# Tuning a nanobody against a fungal WD-like domain

The starting design is a 113-residue nanobody (VHH) with no well-defined predicted position on its target, a WD-like domain-containing protein from Sordariomycetes. The target sequence may cover just one domain.

Target sequence: MKLNAIIPLLAWSASAAVIKPDSDTVVLGRRDTYTCNTAHYPSNPNDCNGLYEDIASGTAYANLETASPRTLRRGTCFVSWSDNVVGHSRDLLPYIFNLRNSCIFGQRKSGIVKDVHLYGQSKATAICLSNRGTGCRN

Starting nanobody: QVQLVESGGGLVQPGRSLRLSCAASGYTVRYFPQAWYRQAPGKQRELVASIFSSGSTKYADSVKGRFTISRDNGKNTVYLQMNSLKPEDTAVYYCNVKGTNYWGQGTQVTVSS

The two are predicted to dock like this:
Amino acid sequence: MKLNAIIPLLAWSASAAVIKPDSDTVVLGRRDTYTCNTAHYPSNPNDCNGLYEDIASGTAYANLETASPRTLRRGTCFVSWSDNVVGHSRDLLPYIFNLRNSCIFGQRKSGIVKDVHLYGQSKATAICLSNRGTGCRN
Amino acid sequence: QVQLVESGGGLVQPGRSLRLSCAASGYTVRYFPQAWYRQAPGKQRELVASIFSSGSTKYADSVKGRFTISRDNGKNTVYLQMNSLKPEDTAVYYCNVKGTNYWGQGTQVTVSS
């Protein structure tokens, strides 16, 4: 019955926390495992800021299910994904934000998040932020 | 842990000014686009202003010339200066890391005579 998805009730259910999966959803895959790696760090890490903004503005776009290769680039920075999943490149933005914040900026390392289920779909993908558009494995 | 906390809302008369603040933690505001959105009762949430990592800004037509988005990187804070307020500016104002689902709790702005 909650009308306002902004209200931090069910959709909020968030940090101090609020919302439920339904009862038959044993949440086994809701584990966004972020790993930072010393290899494949972009030589100009500021290119990852530009890549983020290109995707956010629509200047860079991909359909995640059909794109080949599964990557987008700005300069030395690439985002890539491992699997043909339903989604659009803007759906990568929360993960690019976290990879940039935790790995690129926080540790001067490339990064990967595994087991990402966009829109709750059963098929998962890894998402990588690095200096190359290949090698992203879930 | 990413957290955004808005402040500075209130009740003001038309023609007056308010300055909203969004204190951010868990990330560095300089490196990501930040946005202010607003939502009036019964309406969809709408984009008001954006500031990009470059420092460039964009505004909704309805606020252009009256509102200014800015940031203080040393305080990790984003601001919205709202001048010449009108009754139609009445809304809950939210800050957001643009492109993510990271939102503040919102701050109420009410403009009425």
């Amino acid at each position: 019955m909650k009308l306002n998805a902004i209200i931090p009730l069910l959709a909020w259910s968030a940090s101090a926390a609020v919302i439920k999966p339904d009862s038959d959803t044993v949440v086994l895959g809701r584990r966004d495992t972020y790993t930072c790696n010393t290899a494949h760090y972009p030589s100009n890490p500021n290119d990852c800021n530009g890549l983020y903004e290109d995707i956010a503005s629509g200047t860079a776009y991909a359909n995640l299910e059909t794109a080949s290769p599964r990557t987008l680039r700005r300069g030395t920075c690439f985002v890539s994904w491992s699997d043909n999943v339903v989604g659009h490149s803007r759906d990568l933005l929360p993960y690019i934000f976290n990879l940039r914040n935790s790995c690129i900026f926080g540790q001067r390392k490339s990064g990967i998040v595994k087991d990402v289920h966009l829109y709750g779909q059963s098929k998962a993908t890894a998402i990588c932020l690095s200096n190359r558009g290949t090698g992203c494995r879930n | 842990q990413v957290q955004l906390v808005e402040s500075g809302g209130g009740l003001v008369q038309p023609g007056r000014s308010l300055r909203l603040s969004c204190a951010a933690s868990g990330y560095t505001v300089r490196y990501f686009p930040q946005a202010w959105y607003r939502q009036a009762p019964g309406k969809q949430r709408e984009l008001v202003a954006s500031i990009f990592s470059s420092g460039s800004t964009k505004y909704a037509d309805s606020v252009k010339g009256r509102f200014t988005i800015s940031r203080d990187n040393g305080k990790n804070t984003v601001y919205l200066q709202m001048n010449s307020l009108k009754p139609e500016d009445t809304a809950v104002y939210y800050c957001n890391v643009k492109g993510t689902n990271y939102w503040g709790q919102g701050t109420q702005v009410t403009v009425s005579s």

All structures and binding effects described here are computed, and none is measured. Numbering is sequential along each chain and follows no antibody scheme. Replacements are always in the nanobody, whose binding loops are CDR1, CDR2 and CDR3. Each mutant is made from, and compared with, the best design so far.

## 1. Y102A

Y102 in CDR3 has no reliable contacts in the starting model. What happens when its ring is trimmed to alanine?

Prediction: The mutant ranks worse and is dropped. It also lacks a settled position on the target, so contacts cannot explain the difference.

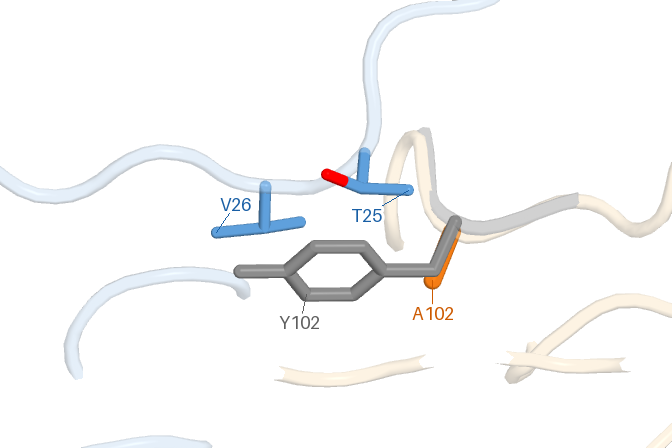
Y102A near target T25 and V26, with the designs superimposed, the old side chain gray, the new one orange and target residues blue. Only one of the repeated predictions is pictured each time, with dashes for its possible hydrogen bonds; the text goes by what most predictions agree on, which may be fewer bonds.

## 2. K98Y

K98, also in CDR3, likewise has no dependable partner. How does tyrosine compare with this flexible, charged residue?

Prediction: The mutant ranks better and becomes the best design so far. The nanobody now has a defined position, with Y98 lying against target A56 and hydrogen bonding through the backbone to target Y52. A flat ring probably covers the small, nonpolar alanine better than lysine can.

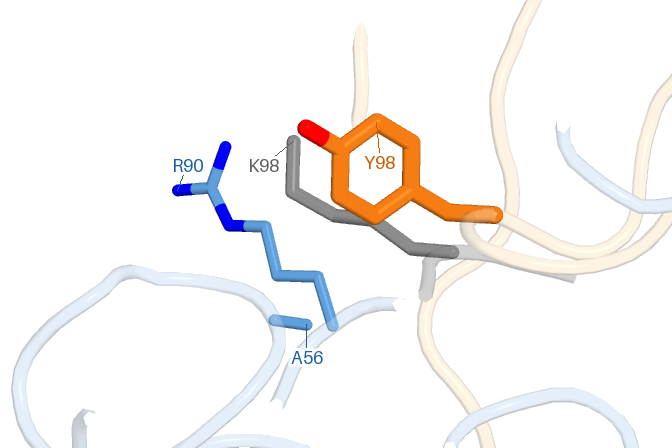
K98Y with target A56 and R90.

## 3. Y27F/P33G

In CDR1, Y27 touches target F97, and P33 rests against target Y52 and E53. What follows from removing the tyrosine hydroxyl and the proline ring together?

Prediction: The pair is predicted to be harmful and is discarded. The model no longer places the nanobody reliably. Glycine may loosen the loop and give up packing surface, but the two replacements cannot be judged separately.

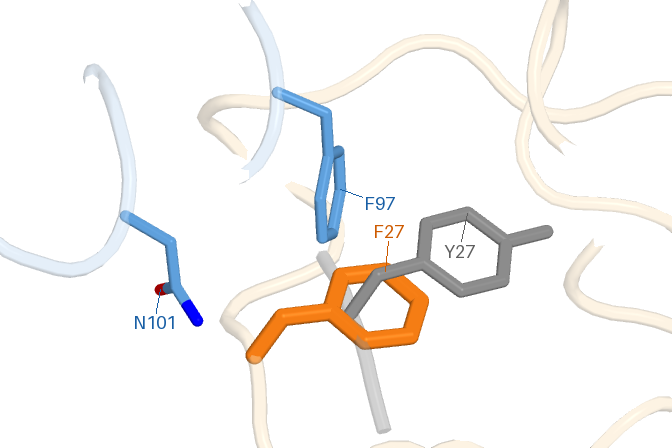
Y27F with target F97 and N101.

## 4. Y98A

Y98 in CDR3 contacts target A56 and makes a backbone hydrogen bond with target Y52. Can alanine do the same job?

Prediction: This mutant is expected to be a much weaker binder, so tyrosine stays. The defined binding position disappears. Alanine has the same backbone atoms, which suggests that the ring is needed to hold them in place.

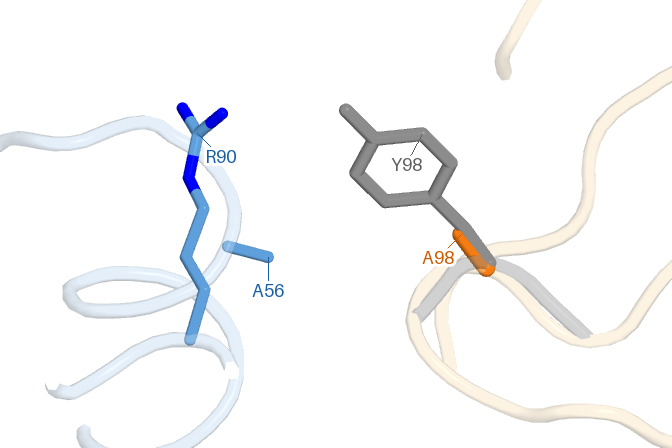
Y98A near target A56 and R90, with the designs superimposed.

## 5. T28N/F32V

In CDR1, T28 has no consistent target contact, while F32 touches target Y52, F97 and R100. How does the loop fare with asparagine and the smaller valine?

Prediction: The mutant is predicted to bind much more tightly, and both replacements are carried forward. V32 keeps target F97 and R100 but leaves Y52, and N28 finds no regular partner. As the nanobody resettles, its F52 gains target A56 and S57, while its Y31 loses target R100. Less bulk at position 32 may let CDR2 approach, although neither replacement is tested alone.

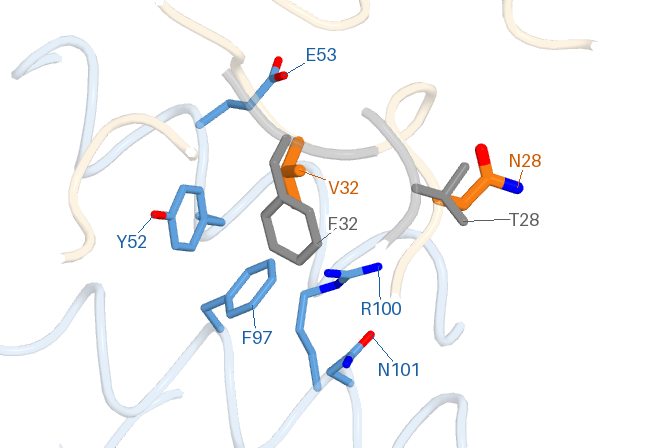
F32V and T28N with target Y52, E53, F97, R100 and N101.

## 6. V97S

Nanobody V97 in CDR3 sits against target F97. What does a small polar side chain do here?

Prediction: Serine is predicted to be strongly deleterious and is not kept. The nanobody loses its defined placement. Valine's methyl groups probably give the target's aromatic ring a nonpolar partner that serine cannot supply.

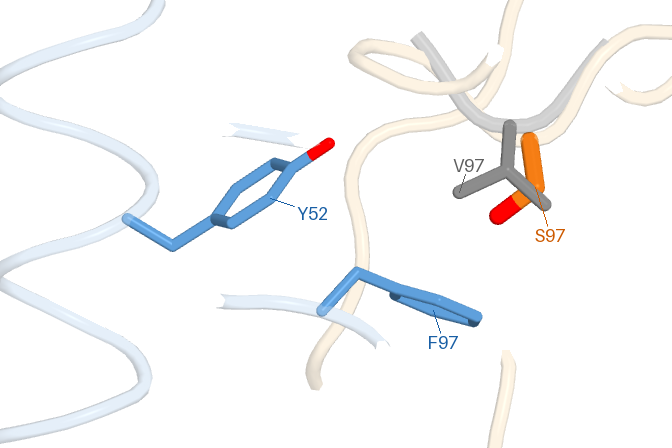
V97S near target Y52 and F97, with the designs superimposed.

## 7. F52I

Nanobody F52 in CDR2 spans target E53, A56 and S57. Is isoleucine, also hydrophobic, an equivalent?

Prediction: The mutant ranks far worse, and phenylalanine stays. No reliable binding position remains. A broad ring probably covers this stretch of helix in a way that a branched chain cannot.

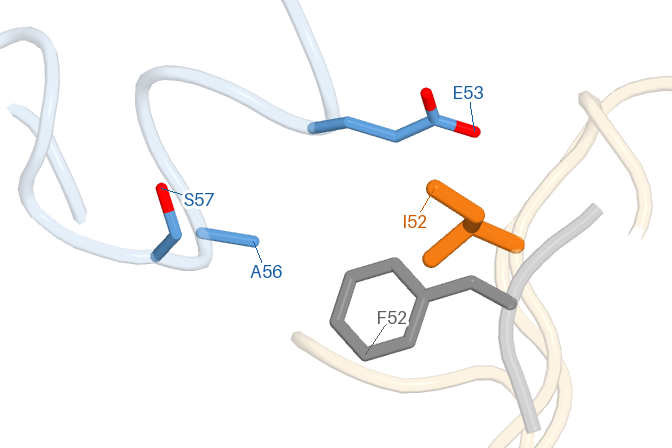
F52I with target E53, A56 and S57.

## 8. Y98I

Y98 in CDR3 still touches target A56 and bonds through the backbone to target Y52. What if it becomes isoleucine?

Prediction: Much weaker binding is expected, and the replacement is dropped. The backbone bond survives, but the nanobody moves, and neither I98 nor its F52 reaches target A56. Together with lysine and alanine, this result suggests that position 98 favors an aromatic ring.

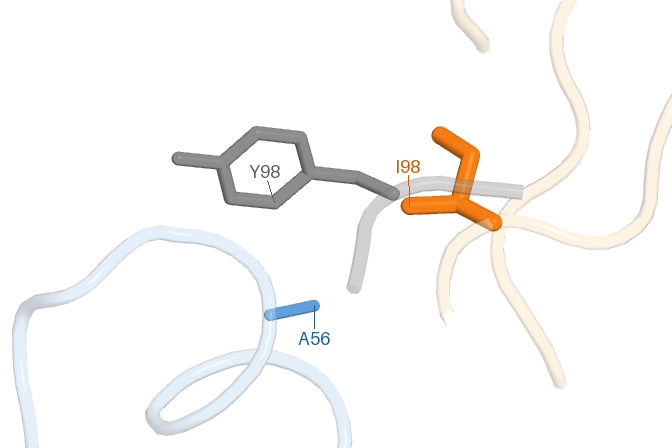
Y98I with target A56.

## 9. N101G/Y102F

In CDR3, nanobody N101 touches target W12. Y102 contacts target F97 and N98 and hydrogen bonds to the latter. How do glycine and phenylalanine compare?

Prediction: The pair is predicted to be very harmful and is set aside. G101 has no lasting contact, and F102 keeps the packing but loses the hydrogen bond. A small repositioning brings nanobody V32 against target Y52. The missing hydroxyl, the lost W12 contact or a floppier loop could each contribute.

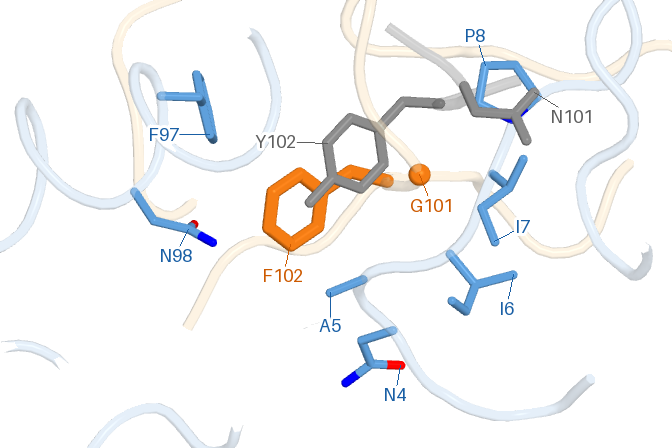
Y102F and N101G with target residues N4 to P8, F97 and N98.

## 10. Y31N/F52I

Y31 in CDR1 touches target N49, and F52 in CDR2 covers target E53, A56 and S57. What comes of pairing asparagine at the first site with isoleucine at the second?

Prediction: This combination ranks far worse and is discarded. The model cannot settle on a binding position. F52I has that effect alone, so little can be learned about asparagine at position 31.

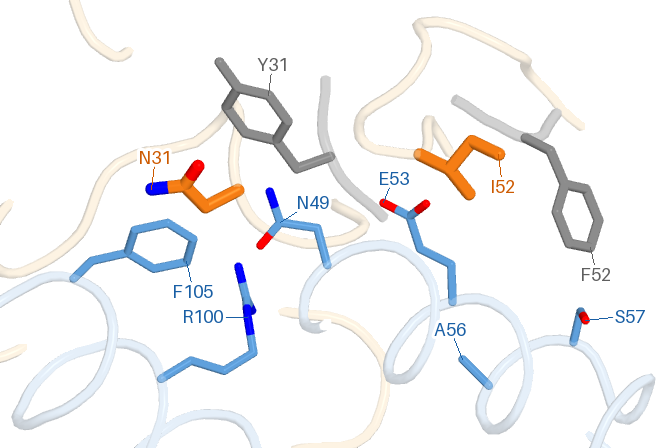
Y31N and F52I with target N49, E53, A56, S57, R100 and F105.

## 11. P33F/F52I

P33 in CDR1 meets target Y52 and E53, while F52 in CDR2 meets target E53, A56 and S57. Can the aromatic ring move from one loop to the other?

Prediction: The mutant is expected to bind far more weakly and is not kept. F33 reaches target Y52 and A56, while I52 retains only E53. The nanobody shifts, bringing its Y102 to target L28. The new ring apparently cannot make up for the one removed, though P33F may carry its own cost.

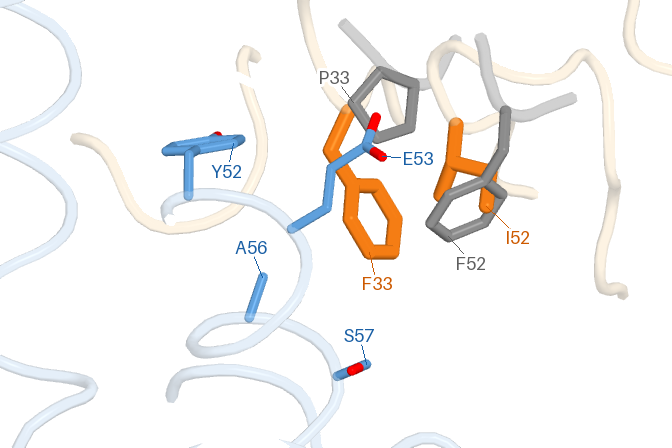
P33F and F52I with target Y52, E53, A56 and S57.

## 12. T100M

Nanobody T100 in CDR3 touches target F97. How does the longer, more hydrophobic methionine fare?

Prediction: It is predicted to be highly deleterious, so threonine stays. M100 contacts target P94 as well as F97, but the nanobody binds in a different arrangement. The longer chain may not fit the space available in the previous one.

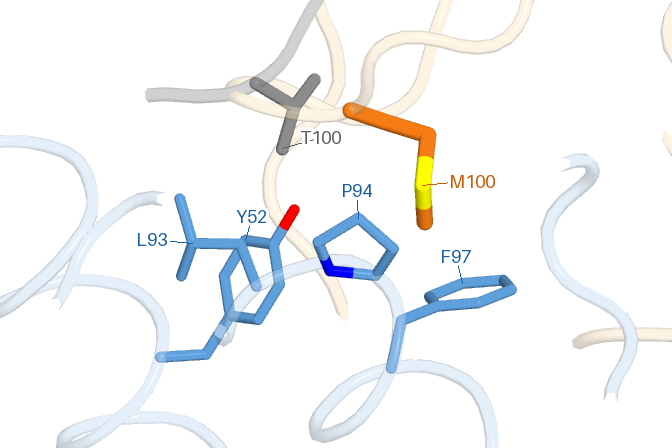
T100M with target Y52, L93, P94 and F97.

## 13. Y31D

Y31 in CDR1 lies against target N49. What is the effect of a short, acidic side chain?

Prediction: The replacement is predicted to be beneficial, and this mutant becomes the best design so far. D31 keeps the N49 contact and forms a salt bridge with target R100. The nanobody adjusts so that its V32 also touches target Y52. Pairing the carboxylate with arginine's positive charge is the likely source of the gain.

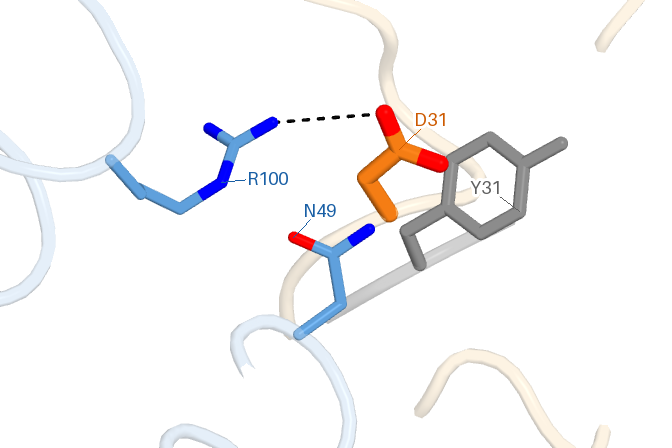
Y31D with target N49 and R100.

## 14. T100I/Y102L

In CDR3, T100 and Y102 both touch target F97, and Y102 hydrogen bonds to target N98. What happens when both become aliphatic?

Prediction: The mutant ranks far worse and is dropped. I100 contacts target Y52, P94 and F97, but L102 leaves F97 and N98 for target I19. Nanobody V97 gains target Y52, while V32 loses target F97 and G26 loses its backbone bond to target N101. The added nonpolar contacts seem not to repay the lost anchors, and either replacement could be responsible.

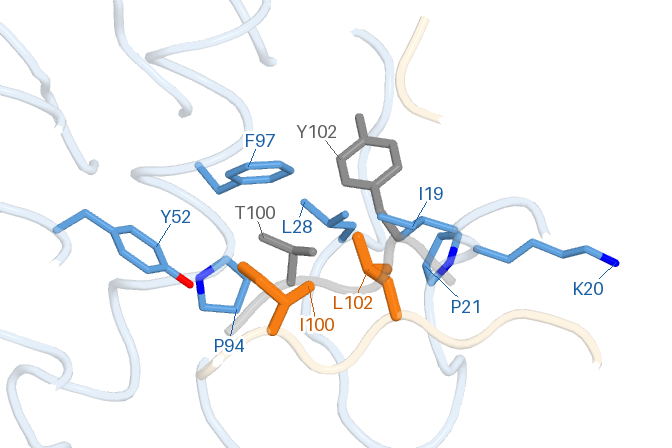
T100I and Y102L with target I19, K20, P21, L28, Y52, P94 and F97.

## 15. V32W/T100M

V32 in CDR1 contacts target Y52, F97 and R100, and T100 in CDR3 contacts target F97. What does enlarging both do?

Prediction: A much weaker binder is expected, and neither replacement is kept. W32 adds target N49, and M100 adds target L28 and P94. Nanobody V97 gains target Y52, and D31 trades packing against target N49 for a backbone bond to it. However, G26 loses its bond to target N101, and Y102 leaves target F97. Crowding is plausible, but T100M already ranks far worse alone, so tryptophan's share is unclear.

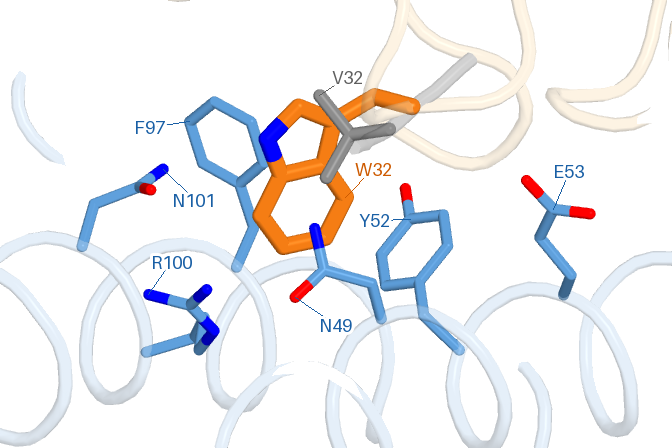
V32W with target N49, Y52, E53, F97, R100 and N101.

## 16. P33T

P33 in CDR1 rests on target Y52 and E53. How does threonine, which can donate hydrogen bonds, compare?

Prediction: Threonine is predicted to be very harmful, and proline stays. T33 bonds to target E53 through both backbone and side chain but gives up proline's packing. Nanobody S53 trades its side-chain bond to E53 for simple contact, and Y98 reaches target L93. D31 exchanges its salt bridge with target R100 for a backbone bond, and V32 loses R100. Proline probably holds CDR1 in a shape that serves its neighbors.

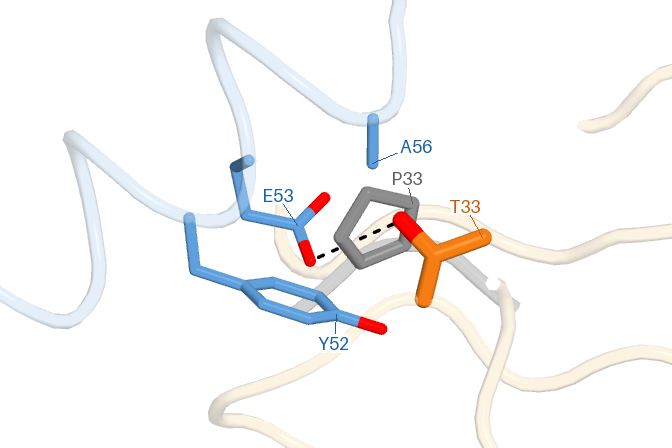
P33T with target Y52, E53 and A56.

## 17. T100F

T100 in CDR3 lies beside the ring of target F97. How does an aromatic partner for that ring perform?

Prediction: The mutant is predicted to bind much more weakly and is discarded. F100 touches target P94 and F97, but the nanobody is displaced. Its Y102 loses target F97 and the bond to N98, and its G26 loses the bond to target N101. As with methionine and isoleucine, extra bulk seems to reach P94 at the expense of the overall fit.

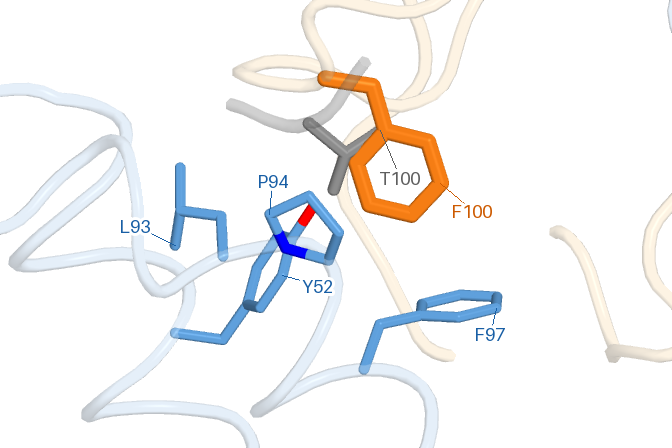
T100F near target Y52, L93, P94 and F97, with the designs superimposed.

## The final design

The best design overall is mutant 13, carrying T28N/Y31D/F32V/K98Y. It ranks far better than the start and has a confidently predicted interface.

Final nanobody: QVQLVESGGGLVQPGRSLRLSCAASGYNVRDVPQAWYRQAPGKQRELVASIFSSGSTKYADSVKGRFTISRDNGKNTVYLQMNSLKPEDTAVYYCNVYGTNYWGQGTQVTVSS

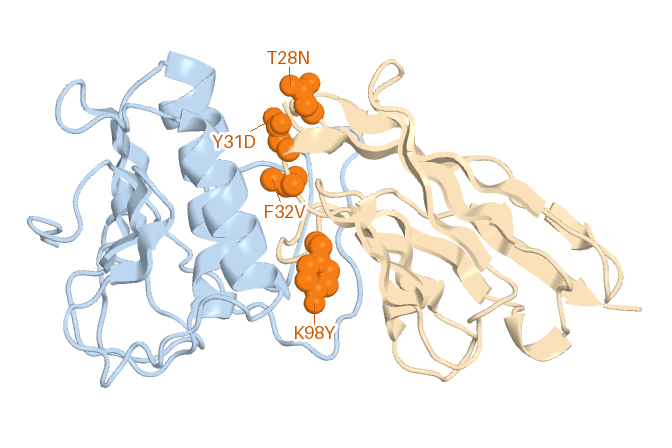
The whole final complex, with the target pale blue, the nanobody pale orange and side chains that differ from the start as orange spheres.

## What this target wants

The predictions favor a binder that covers two helical stretches of the target, N49 to S57 and F97 to N101. Target F97 is the hub, surrounded by nanobody V2, Y27, V32, V97, T100 and Y102. Within that group, the models prefer a nonpolar side chain at 97 and compact threonine at 100. Valine at 32 and tyrosine at 102 also appear suitable, though the evidence comes largely from paired replacements.

Along the other helix, the predictions favor aromatic rings at nanobody positions 52 and 98, with F52 against target E53 and S57 and Y98 against target A56. Proline is preferred at 33, over target Y52 and E53.

Polar links complete the modelled interface. An acidic residue at nanobody position 31 pairs with target R100. Nanobody S53 and Y102 hydrogen bond to target E53 and N98, respectively, and backbone bonds join G26 to target N101 and Y98 to target Y52.

The predictions argue against aliphatic substitutes for the rings at 52 and 98, serine at 97, giving up P33, and larger hydrophobic residues at 100. In these models, a new contact tends not to pay when it pulls established ones apart.